# Side-chain swaps in a minibinder against a Tfx family protein

The target was a Tfx family DNA-binding protein, or possibly one domain of it. Its site was a largely helical surface, with greasy side chains bordered by charged and polar ones.

Target sequence: MSGKKTNHNNSFLTARQREILSMIRQNYKKSEIANMLKITRQDVTILEKRAIMNIEKAFNTIQMTYEDGTSVRITIDKDTQILDAIREILSTGDKMNIKIRSSIPEIFTLLRICHGEKIKNGIMGAGTEVSILLDGRLILREIA

Starting binder, 63 residues: MSEEEKESYKPFFRIMHGDGGETPLEAVELIYRYVDPEDQRDVLNVAIEVYGEEEIQEAIRQV

Computed backbone of the complex, before any changes:
Amino acid sequence: MSGKKTNHNNSFLTARQREILSMIRQNYKKSEIANMLKITRQDVTILEKRAIMNIEKAFNTIQMTYEDGTSVRITIDKDTQILDAIREILSTGDKMNIKIRSSIPEIFTLLRICHGEKIKNGIMGAGTEVSILLDGRLILREIA
Amino acid sequence: MSEEEKESYKPFFRIMHGDGGETPLEAVELIYRYVDPEDQRDVLNVAIEVYGEEEIQEAIRQV
């Protein structure tokens, strides 16, 4: 896997935008961020706005692929065994002729991250929305 | 496969074997179907560590 420098080049977020968002997540005020980065408070606001706009565009891009039918979306019900969920994801990739890019352990990890403590005795306590992108990447979202 | 990649399969097989109640046959079938051919031997060896060599070898003969 490529390091973080490759990820920086393949993102709509600039390094500065990522810094701003990270500091906001850490509850720094805009004046504190401005002082730490040696820019104006107005610059912090502009960078935050651009970062949010880029995030919204990325989200909308993904949503349009579902509307166009180029990405596959399935729902795995609440109370499904994690092993059955993995099989369903893999079999959907086979059915749609999409090579899933994640290995079995990676899918397992994605589901555990997605549901956290709601996985008990190998059973998922919440539903999962699974998006299989055209290039075989997976996006998982917890649903009720 | 790297050693890190092989180690990542152990927690998965432990759940299959334990809470999942999955048989050695089900584990071998999953490996043959979804693991890339060049990696299958390495992943089978990891399954052996969890399920036992005799159990996995018997499952292989059934597939």
């Amino acid at each position: 896997m490529s390091g973080k420098k490759t990820n920086h080049n393949n993102s709509f977020l600039t390094a500065r935008q990522r810094e701003i968002l990270s500091m906001i997540r850490q509850n720094y005020k805009k004046s504190e961020i401005a002082n730490m980065l040696k820019i104006t408070r107005q610059d912090v606001t502009i960078l935050e706005k651009r970062a949010i706009m880029n995030i919204e565009k990325a989200f909308n891009t993904i949503q349009m692929t579902y509307e166009d039918g180029t990405s596959v979306r399935i729902t795995i019900d609440k109370d499904t065994q994690i092993l059955d969920a993995i099989r369903e994801i893999l079999s959907t990739g086979d059915k749609m002729n999409i090579k899933i890019r994640s290995s079995i352990p990676e899918i397992f990890t994605l589901l555990r991250i997605c549901h956290g403590e709601k996985i008990k005795n190998g059973i998922m306590g919440a539903g999962t929305e699974v998006s299989i992108l055209l290039d075989g990447r997976l996006i998982l979202r917890e649903i009720a | 496969m790297s050693e890190e990649e092989k180690e990542s399969y152990k927690p998965f097989f432990r759940i299959m074997h334990g809470d999942g109640g999955e048989t050695p046959l089900e584990a071998v079938e999953l490996i043959y179907r979804y693991v890339d051919p060049e990696d299958q031997r390495d992943v089978l060896n990891v399954a052996i560590e969890v399920y036992g060599e005799e159990e996995i070898q018997e499952a292989i003969r059934q597939v």

The binder's first helix lay against target L83, I86, I104, P105 and F108, while its second reached I104, L90 and D94. All structures and binding outcomes here were computed, and none was measured. Each round modified the parent sequence, meaning the best design up to that point.

## The first helix and the following loop

The opening round swapped G to L at position 21, and computed binding went up sharply. The loop glycine had made no steady contact, whereas leucine rested against target G122, probably burying surface that glycine could not cover. The salt bridge to target R87 also passed from binder E22 to E26, and binder F12 left target L83 and I86. This became the parent sequence.

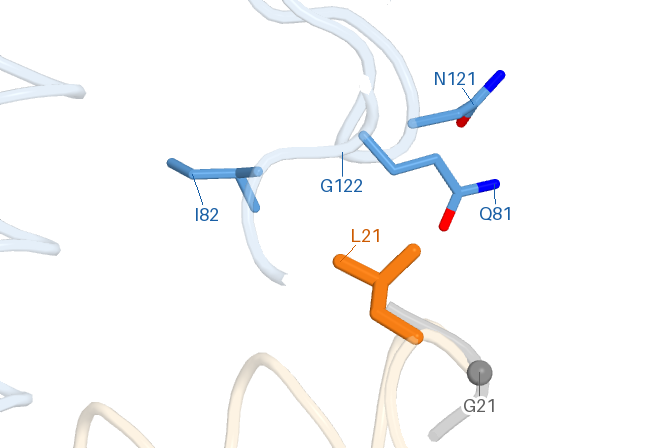
G to L at position 21 near target Q81, I82, N121 and G122, with the old binder overlaid on the new pose (old side chain gray, new orange, target blue). Dashes in these pictures mark polar contacts in a single prediction; the text goes by what most predictions agree on, which may be fewer bonds.

Y to D at position 9, with F to V at position 12, brought a large predicted loss. Both first-helix rings had touched target P105, and F12 also met I104 and F108. The variant could not be placed reliably, and either the added charge or the lost bulk may have been responsible.

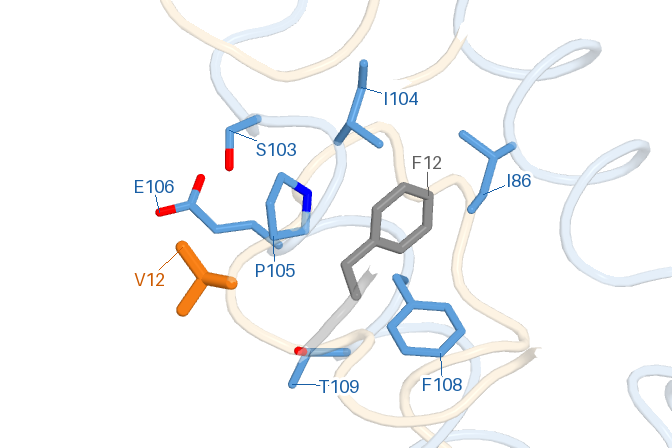
F to V at position 12, overlaid on the earlier pose near target I104, P105 and F108.

## Where both helices meet the target

Swapping M to D at position 16 and Y to N at position 34 was predicted to impair binding severely. M16 in the first helix had covered target L83, and Y34 in the second had covered L90. Short polar side chains are poor partners for leucines, which may explain why no dependable complex emerged.

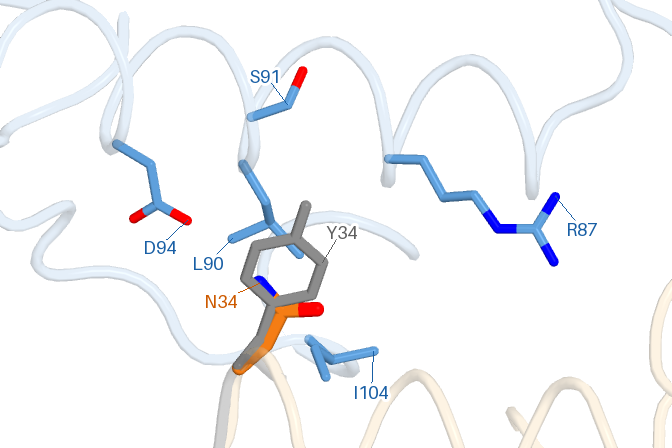
Y to N at position 34, overlaid on the earlier pose near target R87, L90 and S91.

With D to E at position 19 and Y to F at position 34, predicted affinity increased. Neither acid at first-helix position 19 held a steady contact. F34 kept target L90 and added R87 and S91, while binder E26 and L30 gained L83. Shedding the hydroxyl may have let the ring settle closer, though neither swap was tested alone. Both were carried forward.

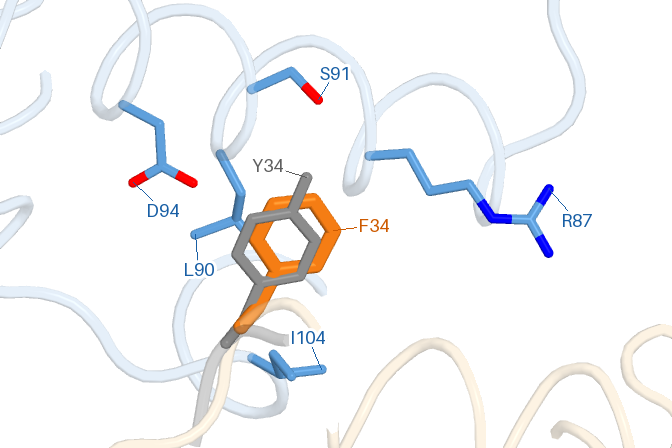
Y to F at position 34 beside target R87, L90 and S91.

The next round combined Y to Q at position 9, I to A at position 15 and E to K at position 22, and came out far behind in the prediction. These binder residues had touched target P105, F108 and L83, respectively. The pose became uncertain, perhaps through thinner hydrophobic cover or a positive charge near target R87.

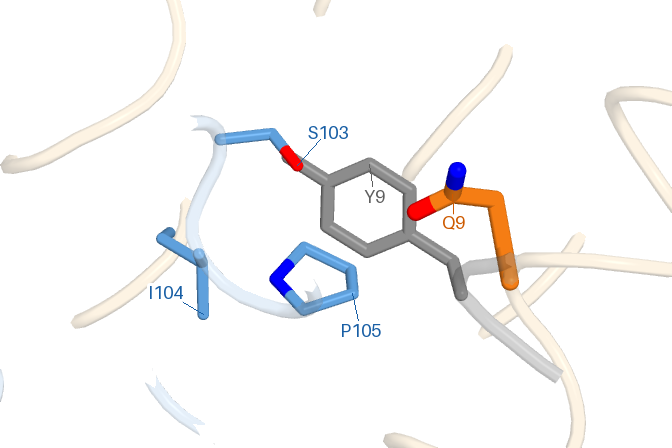
Y to Q at position 9, overlaid on the earlier pose near target S103, I104 and P105.

F to M at position 12, on its own, sent computed binding down steeply. Methionine still reached target I104, P105 and F108, but binder M16 lost F108 and E26 lost L83 and R87. New polar links to target Q81, R87 and S91 did not compensate. A flexible chain apparently could not replace a broad, rigid ring.

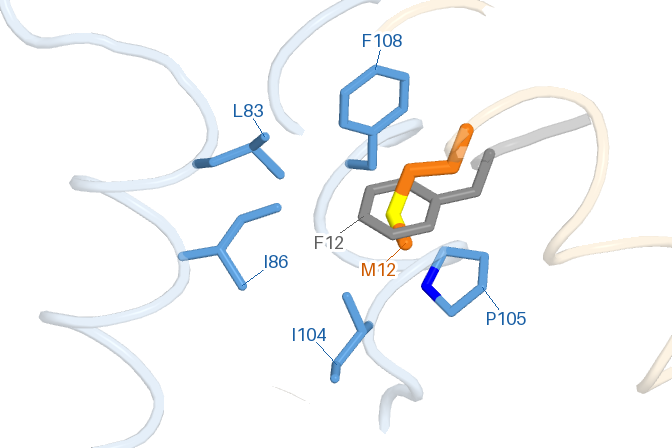
F to M at position 12 among target I104, P105 and F108.

## The second helix and its neighbours

Predicted affinity decreased greatly after S to T at position 8 and E to M at position 26. S8 had sat against target P105, while second-helix E26 had touched L83 and paired with R87. No trustworthy pose was found. Methionine cannot form that salt bridge, but a branched threonine might also have disturbed the first helix.

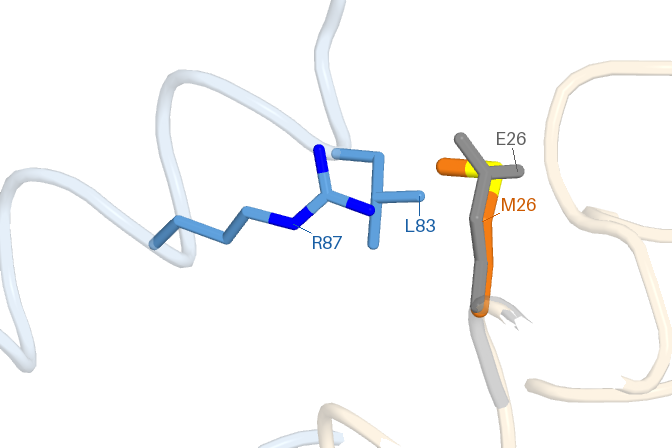
E to M at position 26, overlaid on the earlier pose near target L83 and R87.

L to A at position 30 gave a large predicted loss. Leucine had spanned target L83 and I104, whereas alanine only grazed I104, and binder E26 lost L83 and R87. The leucine likely filled a hydrophobic gap and steadied its own helix against the target.

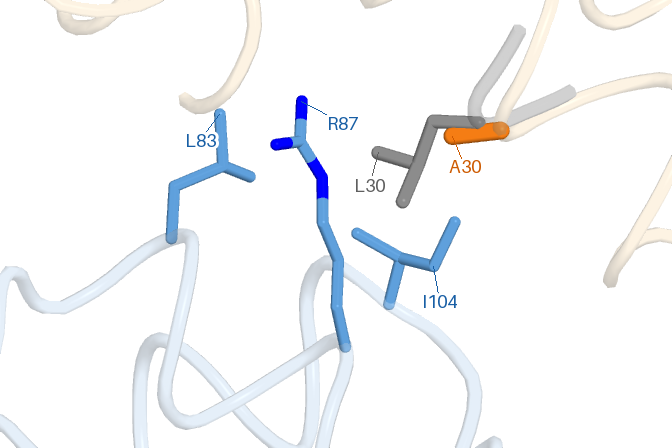
L to A at position 30 near target L83, R87 and I104.

A triple swap, L to K at position 30, R to W at position 33 and F to I at position 34, was predicted to impair binding heavily. Binder R33 had only brushed target D94, but L30 and F34 had covered the stretch from L83 to S91. The model found no convincing placement, plausibly because lysine put a charge on greasy surface, though the other swaps may have contributed.

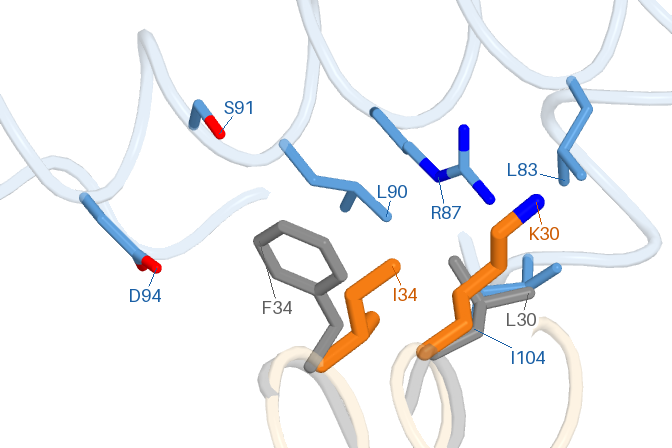
L to K at position 30 and F to I at position 34, overlaid on the earlier pose near target L83, R87, L90 and I104.

Computed binding also went far down with Y to V at position 9, E to A at position 26 and R to Q at position 33. These removed the ring on target P105, the acid paired with R87 and the charge near D94. With the resulting pose in doubt, their effects could not be separated.

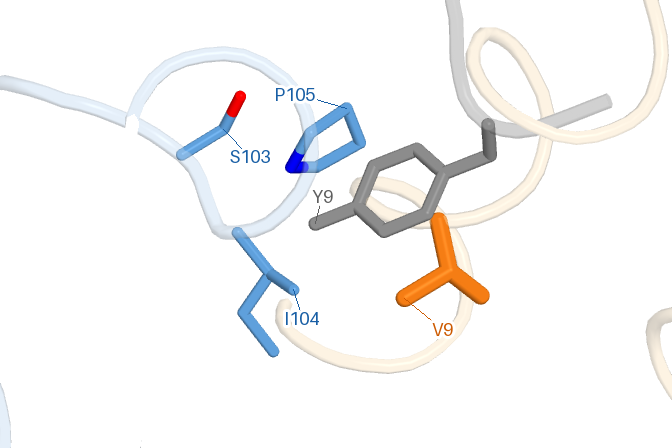
Y to V at position 9 near target S103, I104 and P105.

## The patch around target I104

F to Q at position 12 and L to Q at position 30 together came out well behind in the prediction, a large loss. Both original side chains had met target I104. No reliable complex was modelled, consistent with the cost of burying polar amides against hydrocarbon.

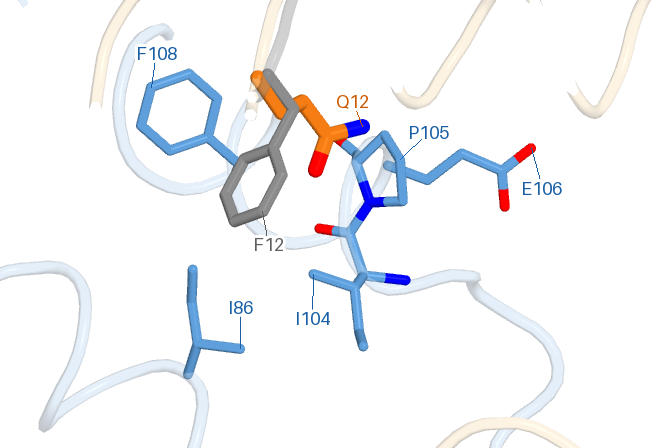
F to Q at position 12, overlaid on the earlier pose near target I104, P105 and F108.

F to L at position 12 with L to F at position 30 lowered predicted affinity sharply. L12 retained only target F108. F30 added I86 and R87 to L83 and I104, yet binder M16 lost F108 and E26 lost L83 and R87. The pair's overall composition was unchanged, suggesting that the ring's location mattered.

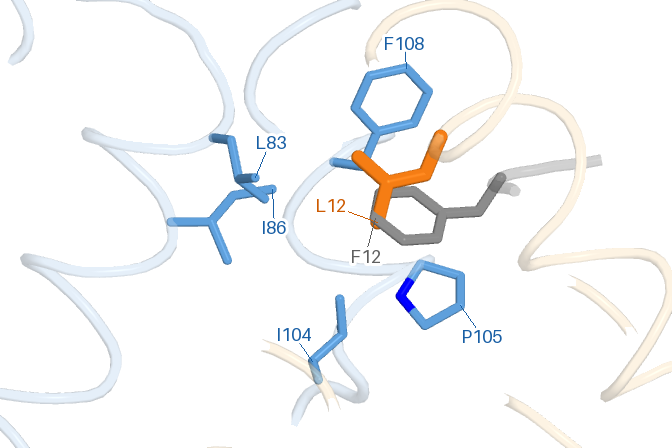
F to L at position 12 near target I104, P105 and F108.

## Around target L83, S91 and F108

Swapping E to M at position 22, V to T at position 46 and Q to K at position 62 produced a predicted gain. Loop position 22 stayed on target L83, while the other positions, in the third and fourth helices, had no steady contact before or after. Binder E5 gained target S103, Y9 gained I104, and R33 formed a hydrogen bond to S91. Methionine may suit L83 better than an acid does, but its share was not isolated. All three swaps entered the parent sequence.

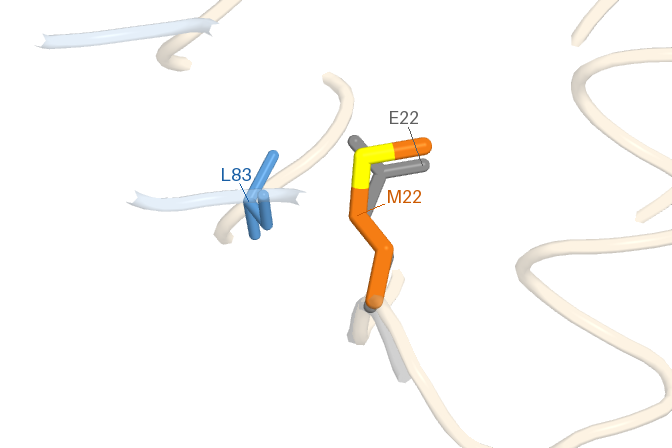
E to M at position 22 beside target L83.

With M to A at position 16, computed binding went down. Methionine had reached target I82, L83 and F108, and alanine held none of them. Binder F12 picked up L83, but Y9, L21 and E26 each lost contact with a target residue, suggesting that the long side chain supported the surrounding fit.

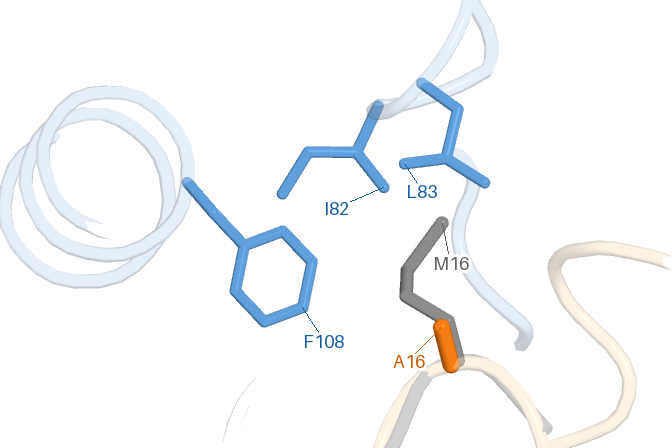
M to A at position 16 near target I82, L83 and F108.

R to M at position 33 left predicted affinity about level. The hydrogen bond to target S91 gave way to a faint touch on D94, so that bond probably contributed little. The parent sequence kept its arginine.

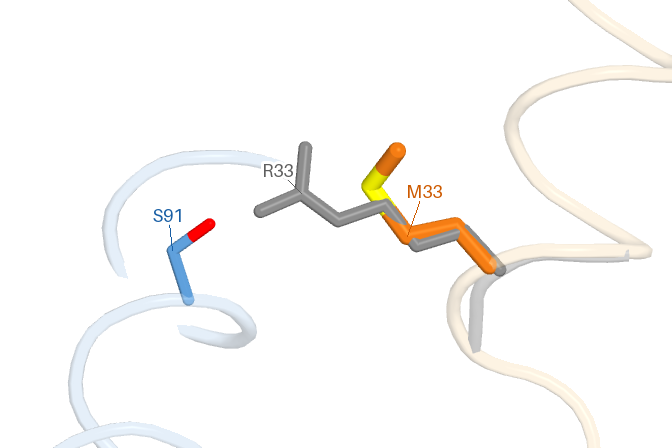
R to M at position 33 beside target S91.

F to S at position 12 caused a large predicted loss. Serine kept target P105 but lost I104 and F108, and the binder adopted a different pose. The ring had probably helped fix the first helix in place.

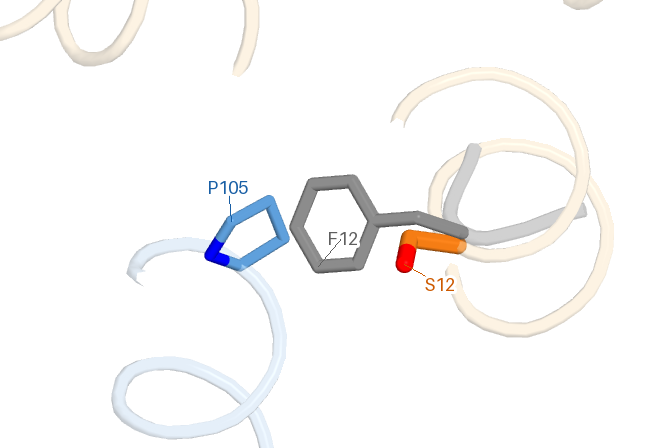
F to S at position 12 near target P105, with the old binder overlaid on the new pose.

## The interface as a whole

The best design came from round 13 and carried E19, L21, M22, F34, T46 and K62. It came out far ahead of the start in the prediction, with a confidently modelled interface.

Final sequence: MSEEEKESYKPFFRIMHGEGLMTPLEAVELIYRFVDPEDQRDVLNTAIEVYGEEEIQEAIRKV

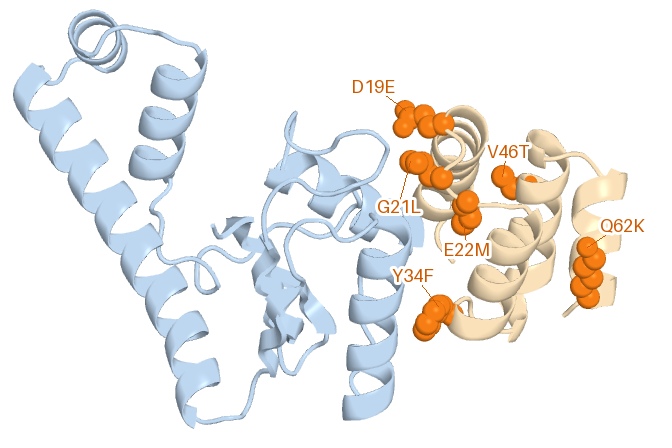
The final complex, with the target pale blue, the binder pale orange and side chains that differ from the start as orange spheres.

The predictions favored well-fitted hydrophobic cover of this site. Single swaps supported phenylalanine at binder position 12 against target I104, P105 and F108, a long nonpolar chain at 16 against I82, L83 and F108, leucine at 30 across L83 and I104, and leucine at 21 against G122.

Evidence from combined swaps pointed less firmly to Y9 on target P105, I15 on F108, M22 on L83, F34 on L90, and an acid at 26 facing R87. Binder position 33 tolerated losing its charge, and the salt bridge from binder D36 to target K99 went untested.

The predictions argued against shrinking positions 12, 16 or 30, and against variants that made them polar or charged. At position 12, even another sizeable hydrophobic side chain was a poor substitute for the ring.